Designing a minibinder for an anti-sigma factor antagonist

The binder covers a mostly helical surface on an anti-sigma factor antagonist from Rhodobacterales, where small residues and hydrophobic side chains lie beside lysine and arginine. The target sequence may represent one domain of the protein.

Target: MNITEELQSDILVLHVGETRVDAARAPALRDELLRRIDAGHSRIVLDLSKTDFMDSSGLGALVSAVKRLGSRGTLAIVGASGAVARLFQLTRMDRVFALHPSVDAAIAQMSG

The starting binder has 66 residues and meets this surface with two helices: MDELRNAYLDVLEAGFYAAAEIIRRAASRGDEAGERLERLFYRIFREINDAFLRFLEERKRRERRR

Here is the predicted structure of the unmutated complex.
Amino acid sequence: MNITEELQSDILVLHVGETRVDAARAPALRDELLRRIDAGHSRIVLDLSKTDFMDSSGLGALVSAVKRLGSRGTLAIVGASGAVARLFQLTRMDRVFALHPSVDAAIAQMSG
Amino acid sequence: MDELRNAYLDVLEAGFYAAAEIIRRAASRGDEAGERLERLFYRIFREINDAFLRFLEERKRRERRR
């Protein structure tokens, strides 16, 4: 899976390089998220600015990560637009994870 | 409260994965049923999320009065 990471203080930023997060990619995304959570990262920013499609498989992967984080951790999604942003609005996933327009905005909120 | 939140997340996770499987099977038949089912599932999940939040807020108000 095409994903790159950077660490800003104790916030792990993951840049997803996939244009689609569907049944073909969602299991790998879930595994990448869970591995980093199990390694001790509890504040994660997931950058989906290059992704233009997601379905319920992708949503399931994100929920799995939120579950693994527990009440002590945070998953923030940044850069979602178009069909992906509409999917999050239609399903009210803003009640499950935070949505921000950019990495800088998410980090500011999580640091605040 | 964490136990209730965890149960809710369990339902969401299971629901999204089940919906993905059903939609995938419908789409493999090459008809519009898959797209209609997808929109239906997204509406159902939205309603569940809205209802769950209202339920949690109502319980918090009742617990404060006790």

All structures and outcomes here are computed, and no binding has been measured. Each step makes one or more swaps in the baseline, the best design so far, and is compared with it.

Step 1. Binder Ala20, in helix 1, rests against target Ser56 and Ser57, with a backbone hydrogen bond to Ser56. Is A20Q a predicted upgrade for binding?

Result: No, it is a predicted downgrade. Glutamine keeps the hydrogen bond and the Ser57 contact but stops packing against Ser56. The helix probably lies too close to the target here for a long side chain.

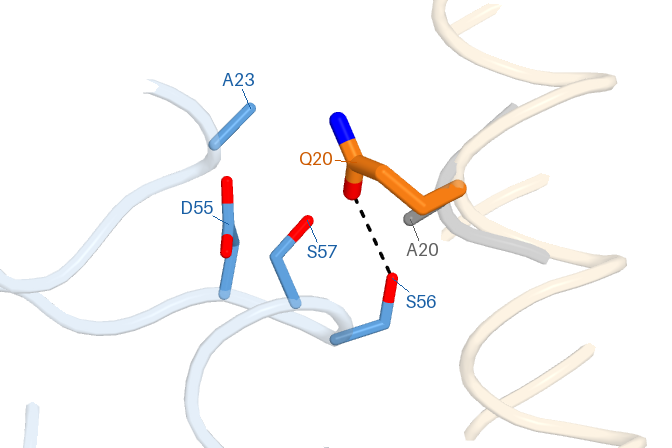
A20Q beside target Asp55, Ser56 and Ser57, with the old side chain gray, the new one orange and target residues blue. Here and below, any dashes link polar atoms that lie close in one sampled model; some don't hold up in repeat predictions, and the text doesn't count them.

Step 2. Binder Phe16, in helix 1, lies against target Ser56, Leu59, Gly60, Val63 and Met93, and makes a backbone hydrogen bond to Ser56. Would you rate F16L positive, negative or null for predicted affinity?

Result: Positive, most likely, and F16L enters the baseline. Leucine loses the hydrogen bond but touches the same residues, and binder Leu12 now reaches target Met93. A smaller hydrophobic side chain may let the helix settle better on this patch.

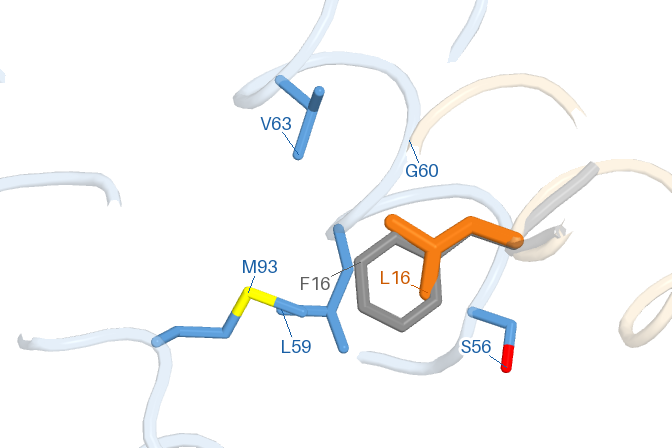
F16L among target Ser56, Leu59, Gly60, Val63 and Met93.

Step 3. In binder helix 2, Phe45 grazes target Ser56 and Thr91, while Asn49 hydrogen-bonds to the backbone of Thr91 and Arg92 and touches Arg95. True or false: F45M+N49Y strengthens predicted binding?

Result: False; predicted binding gets much weaker. Met45 finds no lasting contact, and Tyr49 retains only Arg95. Binder Leu16 also loses target Met93. The missing hydrogen bonds are a plausible cause, though either swap could contribute.

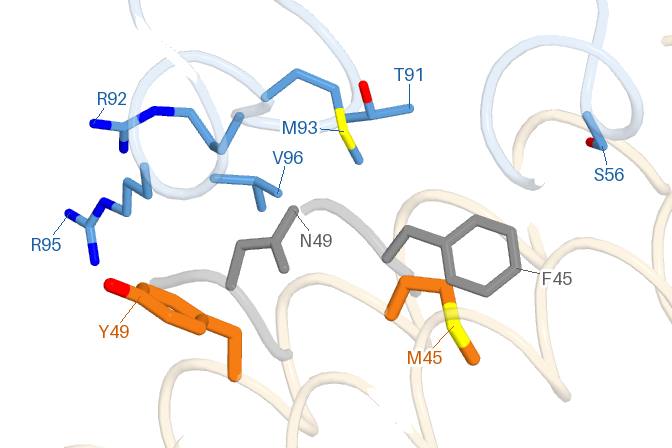
F45M+N49Y near target Ser56, Thr91, Arg92, Met93 and Arg95.

Step 4. N49D alone replaces the binder amide that bonds to the backbone of target Thr91 and Arg92. Is this variant expected to hold onto the target as well as before?

Result: No, it is predicted to hold on far less well. No reliable bound arrangement emerges, so new contacts cannot be described. Aspartate has nearly the shape of asparagine but cannot donate a side-chain hydrogen bond, which suggests that the target backbone wants a donor here.

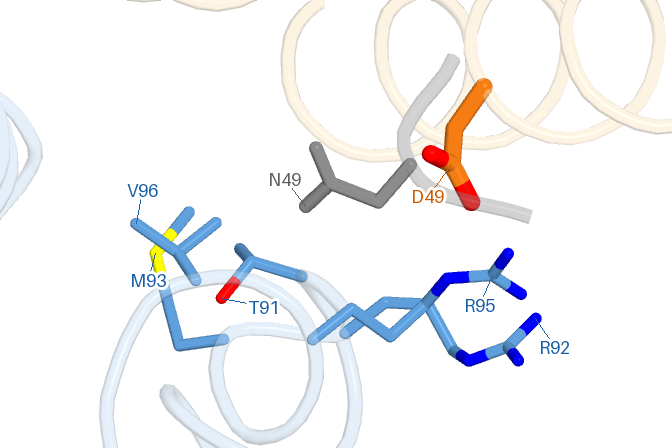
N49D with target Thr91, Arg92, Met93 and Arg95.

Step 5. Binder Leu9, in helix 1, packs against target Val66 and Lys67, while Phe45 only brushes Ser56 and Thr91. Is L9H+F45L expected to keep, gain or lose binding?

Result: It is predicted to lose a great deal. The more polar His9 merely skims target Val63, Val66 and Val96. Leu45 reaches Thr91 and Met93, but binder Leu12 and Leu16 both lose Met93. Disrupted hydrophobic packing is a likely reason, with neither swap singled out.

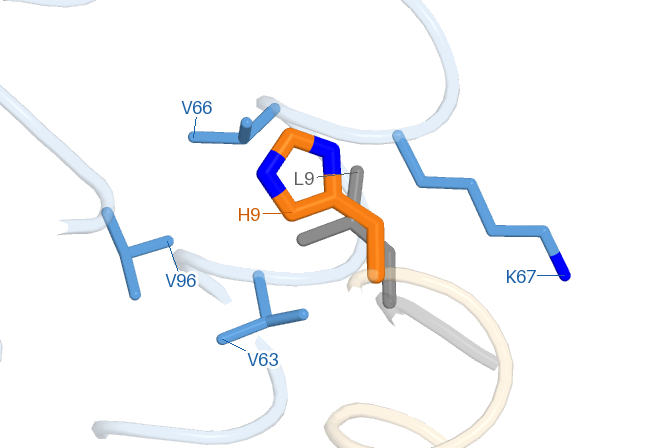
L9H near target Val63, Val66, Lys67 and Val96.

Step 6. Binder Leu53, in helix 2, leans on target Arg95. Does L53W upgrade predicted binding?

Result: Yes, it is a large predicted upgrade, and L53W is carried forward. Tryptophan also lies against Arg95, and its broad aromatic ring probably suits the flat, positive end of arginine. Elsewhere, binder Arg5 gains packing and a hydrogen bond at target Gly70, and Phe45 settles against Thr91. Binder Asn49 gives up its bond to Arg92 but keeps the one to Thr91.

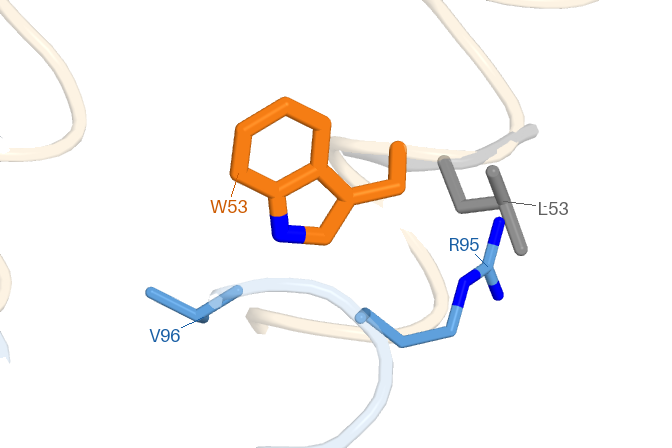
L53W beside target Arg95 and Val96.

Step 7. N49S shortens the binder side chain that bonds to the backbone of target Thr91. Is its predicted effect on affinity positive, negative or null?

Result: Strongly negative, most likely. Serine makes only glancing contact with Thr91, Arg92 and Arg95. Binder Arg5 also loses target Gly70, and Leu16 loses Met93. Serine can donate a hydrogen bond but is probably too short. Taken with aspartate and tyrosine, this suggests that the position needs a donor of just the right reach.

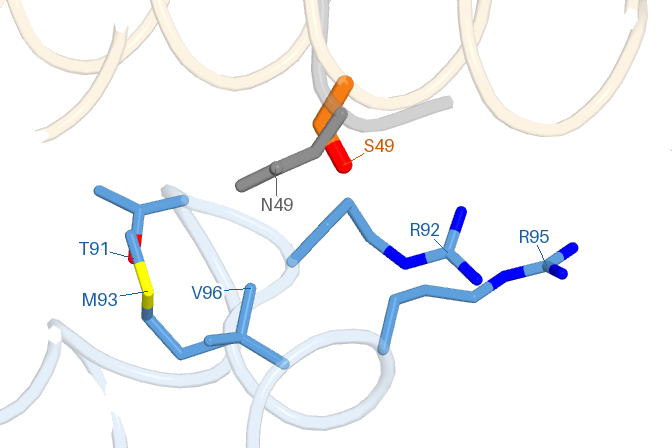
N49S near target Thr91, Arg92 and Arg95.

Step 8. Binder Leu12, in helix 1, touches target Val63 and Met93, and Phe45 touches Thr91. True or false: L12I+F45M improves modelled binding?

Result: False; modelled binding is far weaker. Ile12 keeps only Val63, while Met45 contacts Thr91 and Met93, and binder Arg5 leaves target Gly70. Isoleucine branches close to the backbone and may fit the helix less well, but the two swaps cannot be separated.

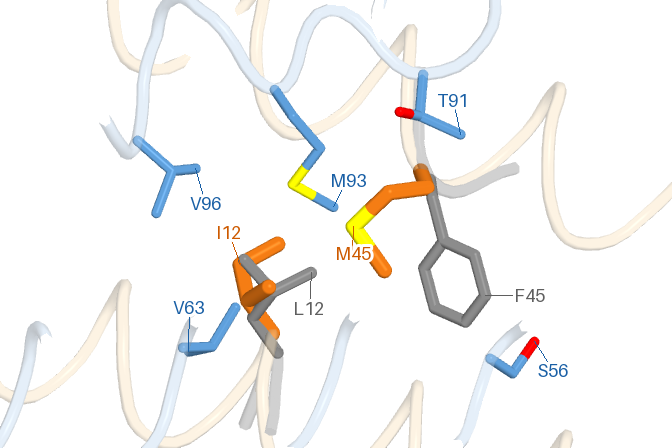
L12I+F45M near target Val63, Thr91 and Met93.

Step 9. Binder Ala20 still sits against target Ser56 and Ser57. Should the A20V variant hold on as well as the baseline does?

Result: No, its predicted hold is much weaker. Valine touches both serines, and binder Asn49 even regains its bond to target Arg92, so the contacts do not explain the loss. As with glutamine, extra bulk may be the trouble, and valine is also a poorer helix former than alanine.

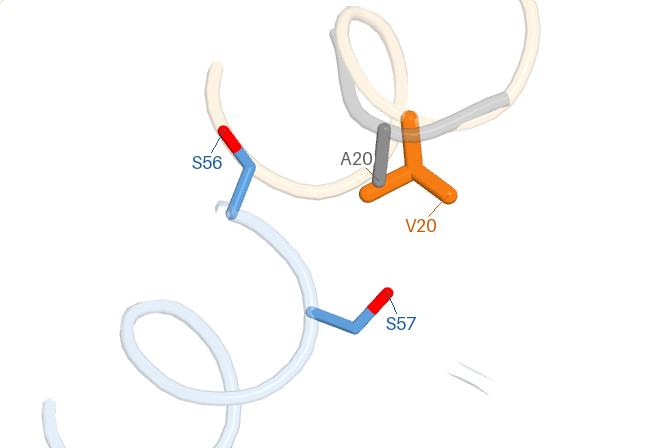
A20V against target Ser56 and Ser57.

Step 10. A20I+E57F replaces that same binder alanine by target Ser56 and Ser57, along with Glu57 in helix 2, which forms a salt bridge with target Arg95. Would you expect binding to be kept, gained or lost?

Result: A large loss is predicted. Ile20 still touches the serines, while Phe57 has no stable partner on the target. Crowding at position 20 would fit the earlier swaps there, but the lost salt bridge may matter too.

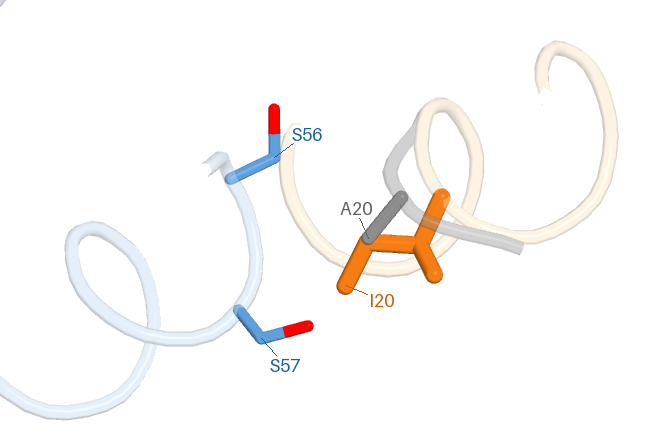
A20I against target Ser56 and Ser57.

Step 11. Binder Asp10, in helix 1, forms a salt bridge with target Lys67, and Arg54, in helix 2, lies at the fringe of target Arg95. Is D10S+R54D an upgrade in predicted binding?

Result: Yes, it is a predicted upgrade, and both swaps join the baseline. Ser10 hydrogen-bonds to Lys67, and Asp54 forms a salt bridge with Arg95. Turning a like charge into an opposite one is an appealing explanation, though neither swap is tested alone.

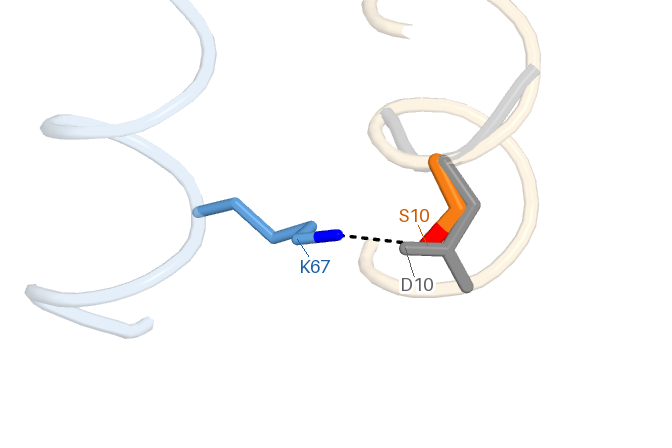
D10S beside target Lys67.

Step 12. Binder Asp2, at the start of helix 1, hydrogen-bonds to target Ser71, and Arg46, in helix 2, packs against Thr91 and Arg92. How does D2E+R46G rate for predicted affinity: positive, negative or null?

Result: Null, most likely, so the baseline stands. Glu2 bonds to both the side chain and the backbone of Ser71, while Gly46 hardly reaches the target. Binder Tyr42 picks up target Ser56, but Leu12 loses Met93 and Trp53 loses Val96. The swaps could each be neutral, or could cancel.

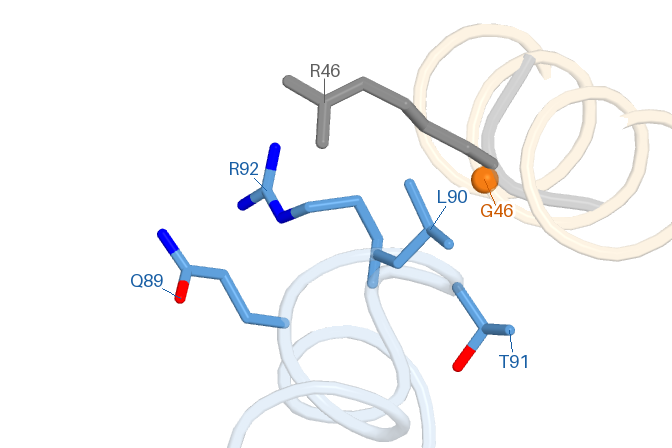
R46G near target Leu90, Thr91 and Arg92.

Step 13. D2E by itself lengthens the binder side chain that bonds to target Ser71. True or false: it strengthens predicted binding?

Result: False; predicted binding is essentially unchanged. The added bond to the Ser71 backbone appears again. At this probably exposed edge, competition from water may leave it worth little.

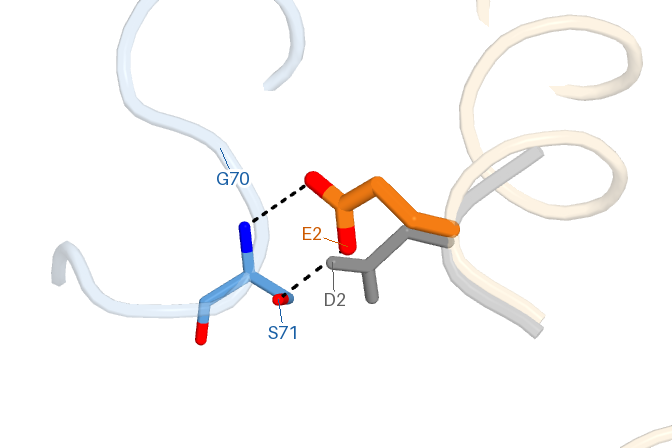
D2E near target Gly70 and Ser71.

Step 14. R46G by itself removes the binder side chain lying on target Thr91 and Arg92. Is the variant predicted to hold on as well as before?

Result: Yes, about as well in the prediction, and the baseline stays. The contact shifts around position 46 and elsewhere largely repeat those of step 12, and binder Leu9 also loses target Val66. Arginine's packing may be offset by repulsion from target Arg92. Each swap of that pair thus looks neutral alone.

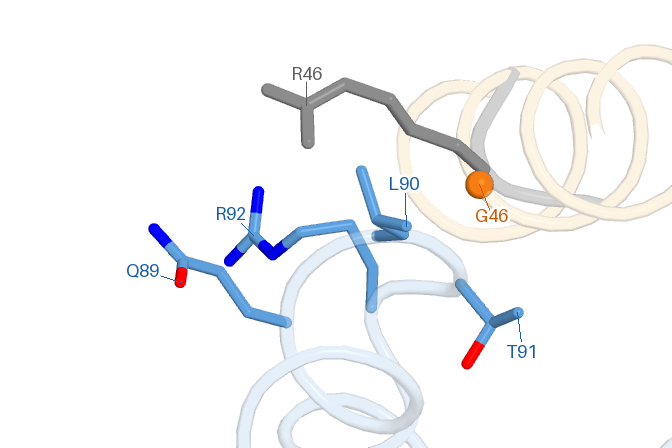
R46G with target Gln89, Leu90, Thr91 and Arg92.

Step 15. Binder Asn6, in helix 1, brushes target Lys67, while Arg39, in helix 2, has no regular contact with the target. Is N6Q+R39E likely to keep, gain or lose predicted binding?

Result: It is likely to keep it, and neither swap is adopted. Gln6 bonds to the Lys67 backbone and Glu39 still has no partner, while binder Arg5 loses target Gly70. One peripheral contact may simply be replacing another.

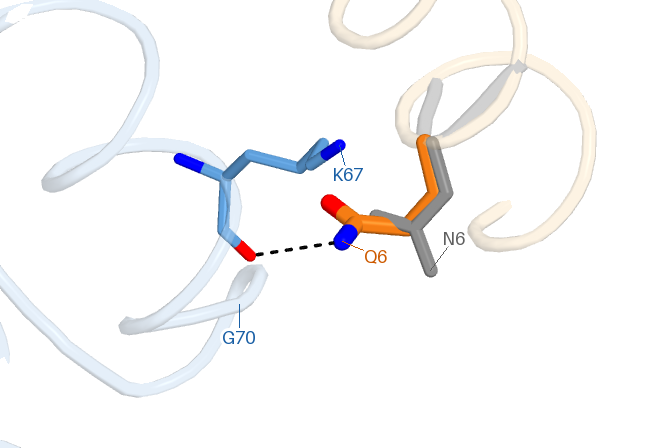
N6Q near target Lys67 and Gly70.

Step 16. Binder Phe45 rests against target Thr91. Is F45V a predicted upgrade over the baseline?

Result: No, predicted binding is downgraded. Valine still touches Thr91. Binder Tyr42 gains target Ser56 and Leu90, while Leu12 loses Met93, but similar shifts cost nothing in step 14. The large ring may instead support packing between the binder's own helices, which would also fit the paired losses involving methionine and leucine here.

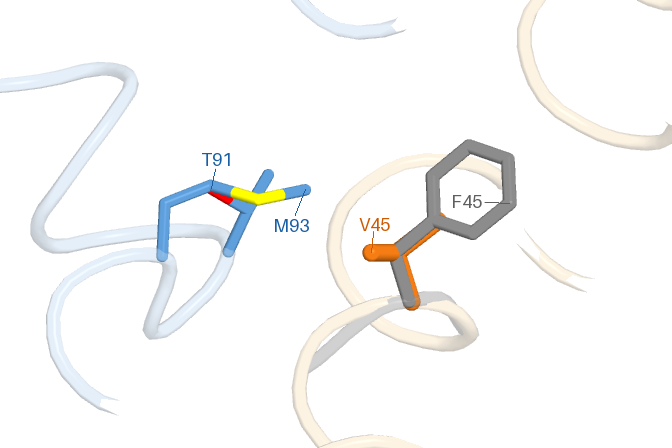
F45V near target Thr91 and Met93.

The best design overall comes from step 11 and carries D10S+F16L+L53W+R54D. Its predicted binding is far better than that of the starting design, and its interface is modelled with confidence.

Final design: MDELRNAYLSVLEAGLYAAAEIIRRAASRGDEAGERLERLFYRIFREINDAFWDFLEERKRRERRR

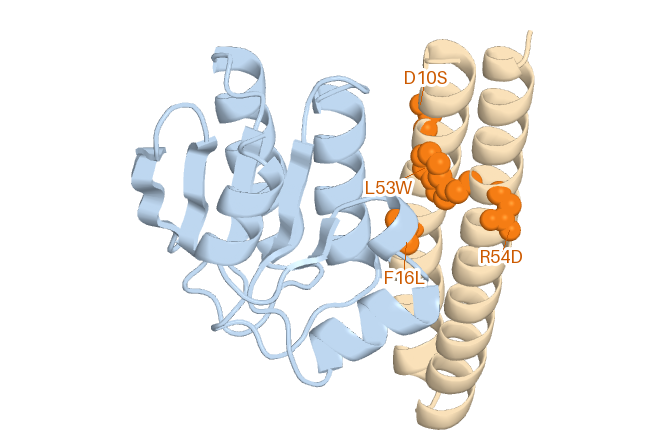
The whole final complex, with the target pale blue, the binder pale orange and the side chains that differ from the start as orange spheres.

What does this target want from a binder? Along helix 1, the predictions favor leucine over phenylalanine at position 16, against target Leu59, Gly60, Val63 and Met93, and a small alanine at 20, against Ser56 and Ser57. Leu9 and Leu12 extend the hydrophobic contact, though they are only changed in pairs of swaps. Binder Glu13 and Tyr17, never varied, supply hydrogen bonds to target Ser64.

Along helix 2, the predictions favor phenylalanine at 45, asparagine at 49 to bond with the backbone of target Thr91, and tryptophan at 53 against Arg95, which brings the largest predicted gain. Acidic binder residues at 50, 54 and 57 complement target Arg92 and Arg95, although their separate contributions are untested.

The predictions argue against enlarging Ala20, replacing Asn49 or shrinking Phe45. The swaps tried at binder positions 2, 6, 39 and 46 make little predicted difference, even when they add a hydrogen bond.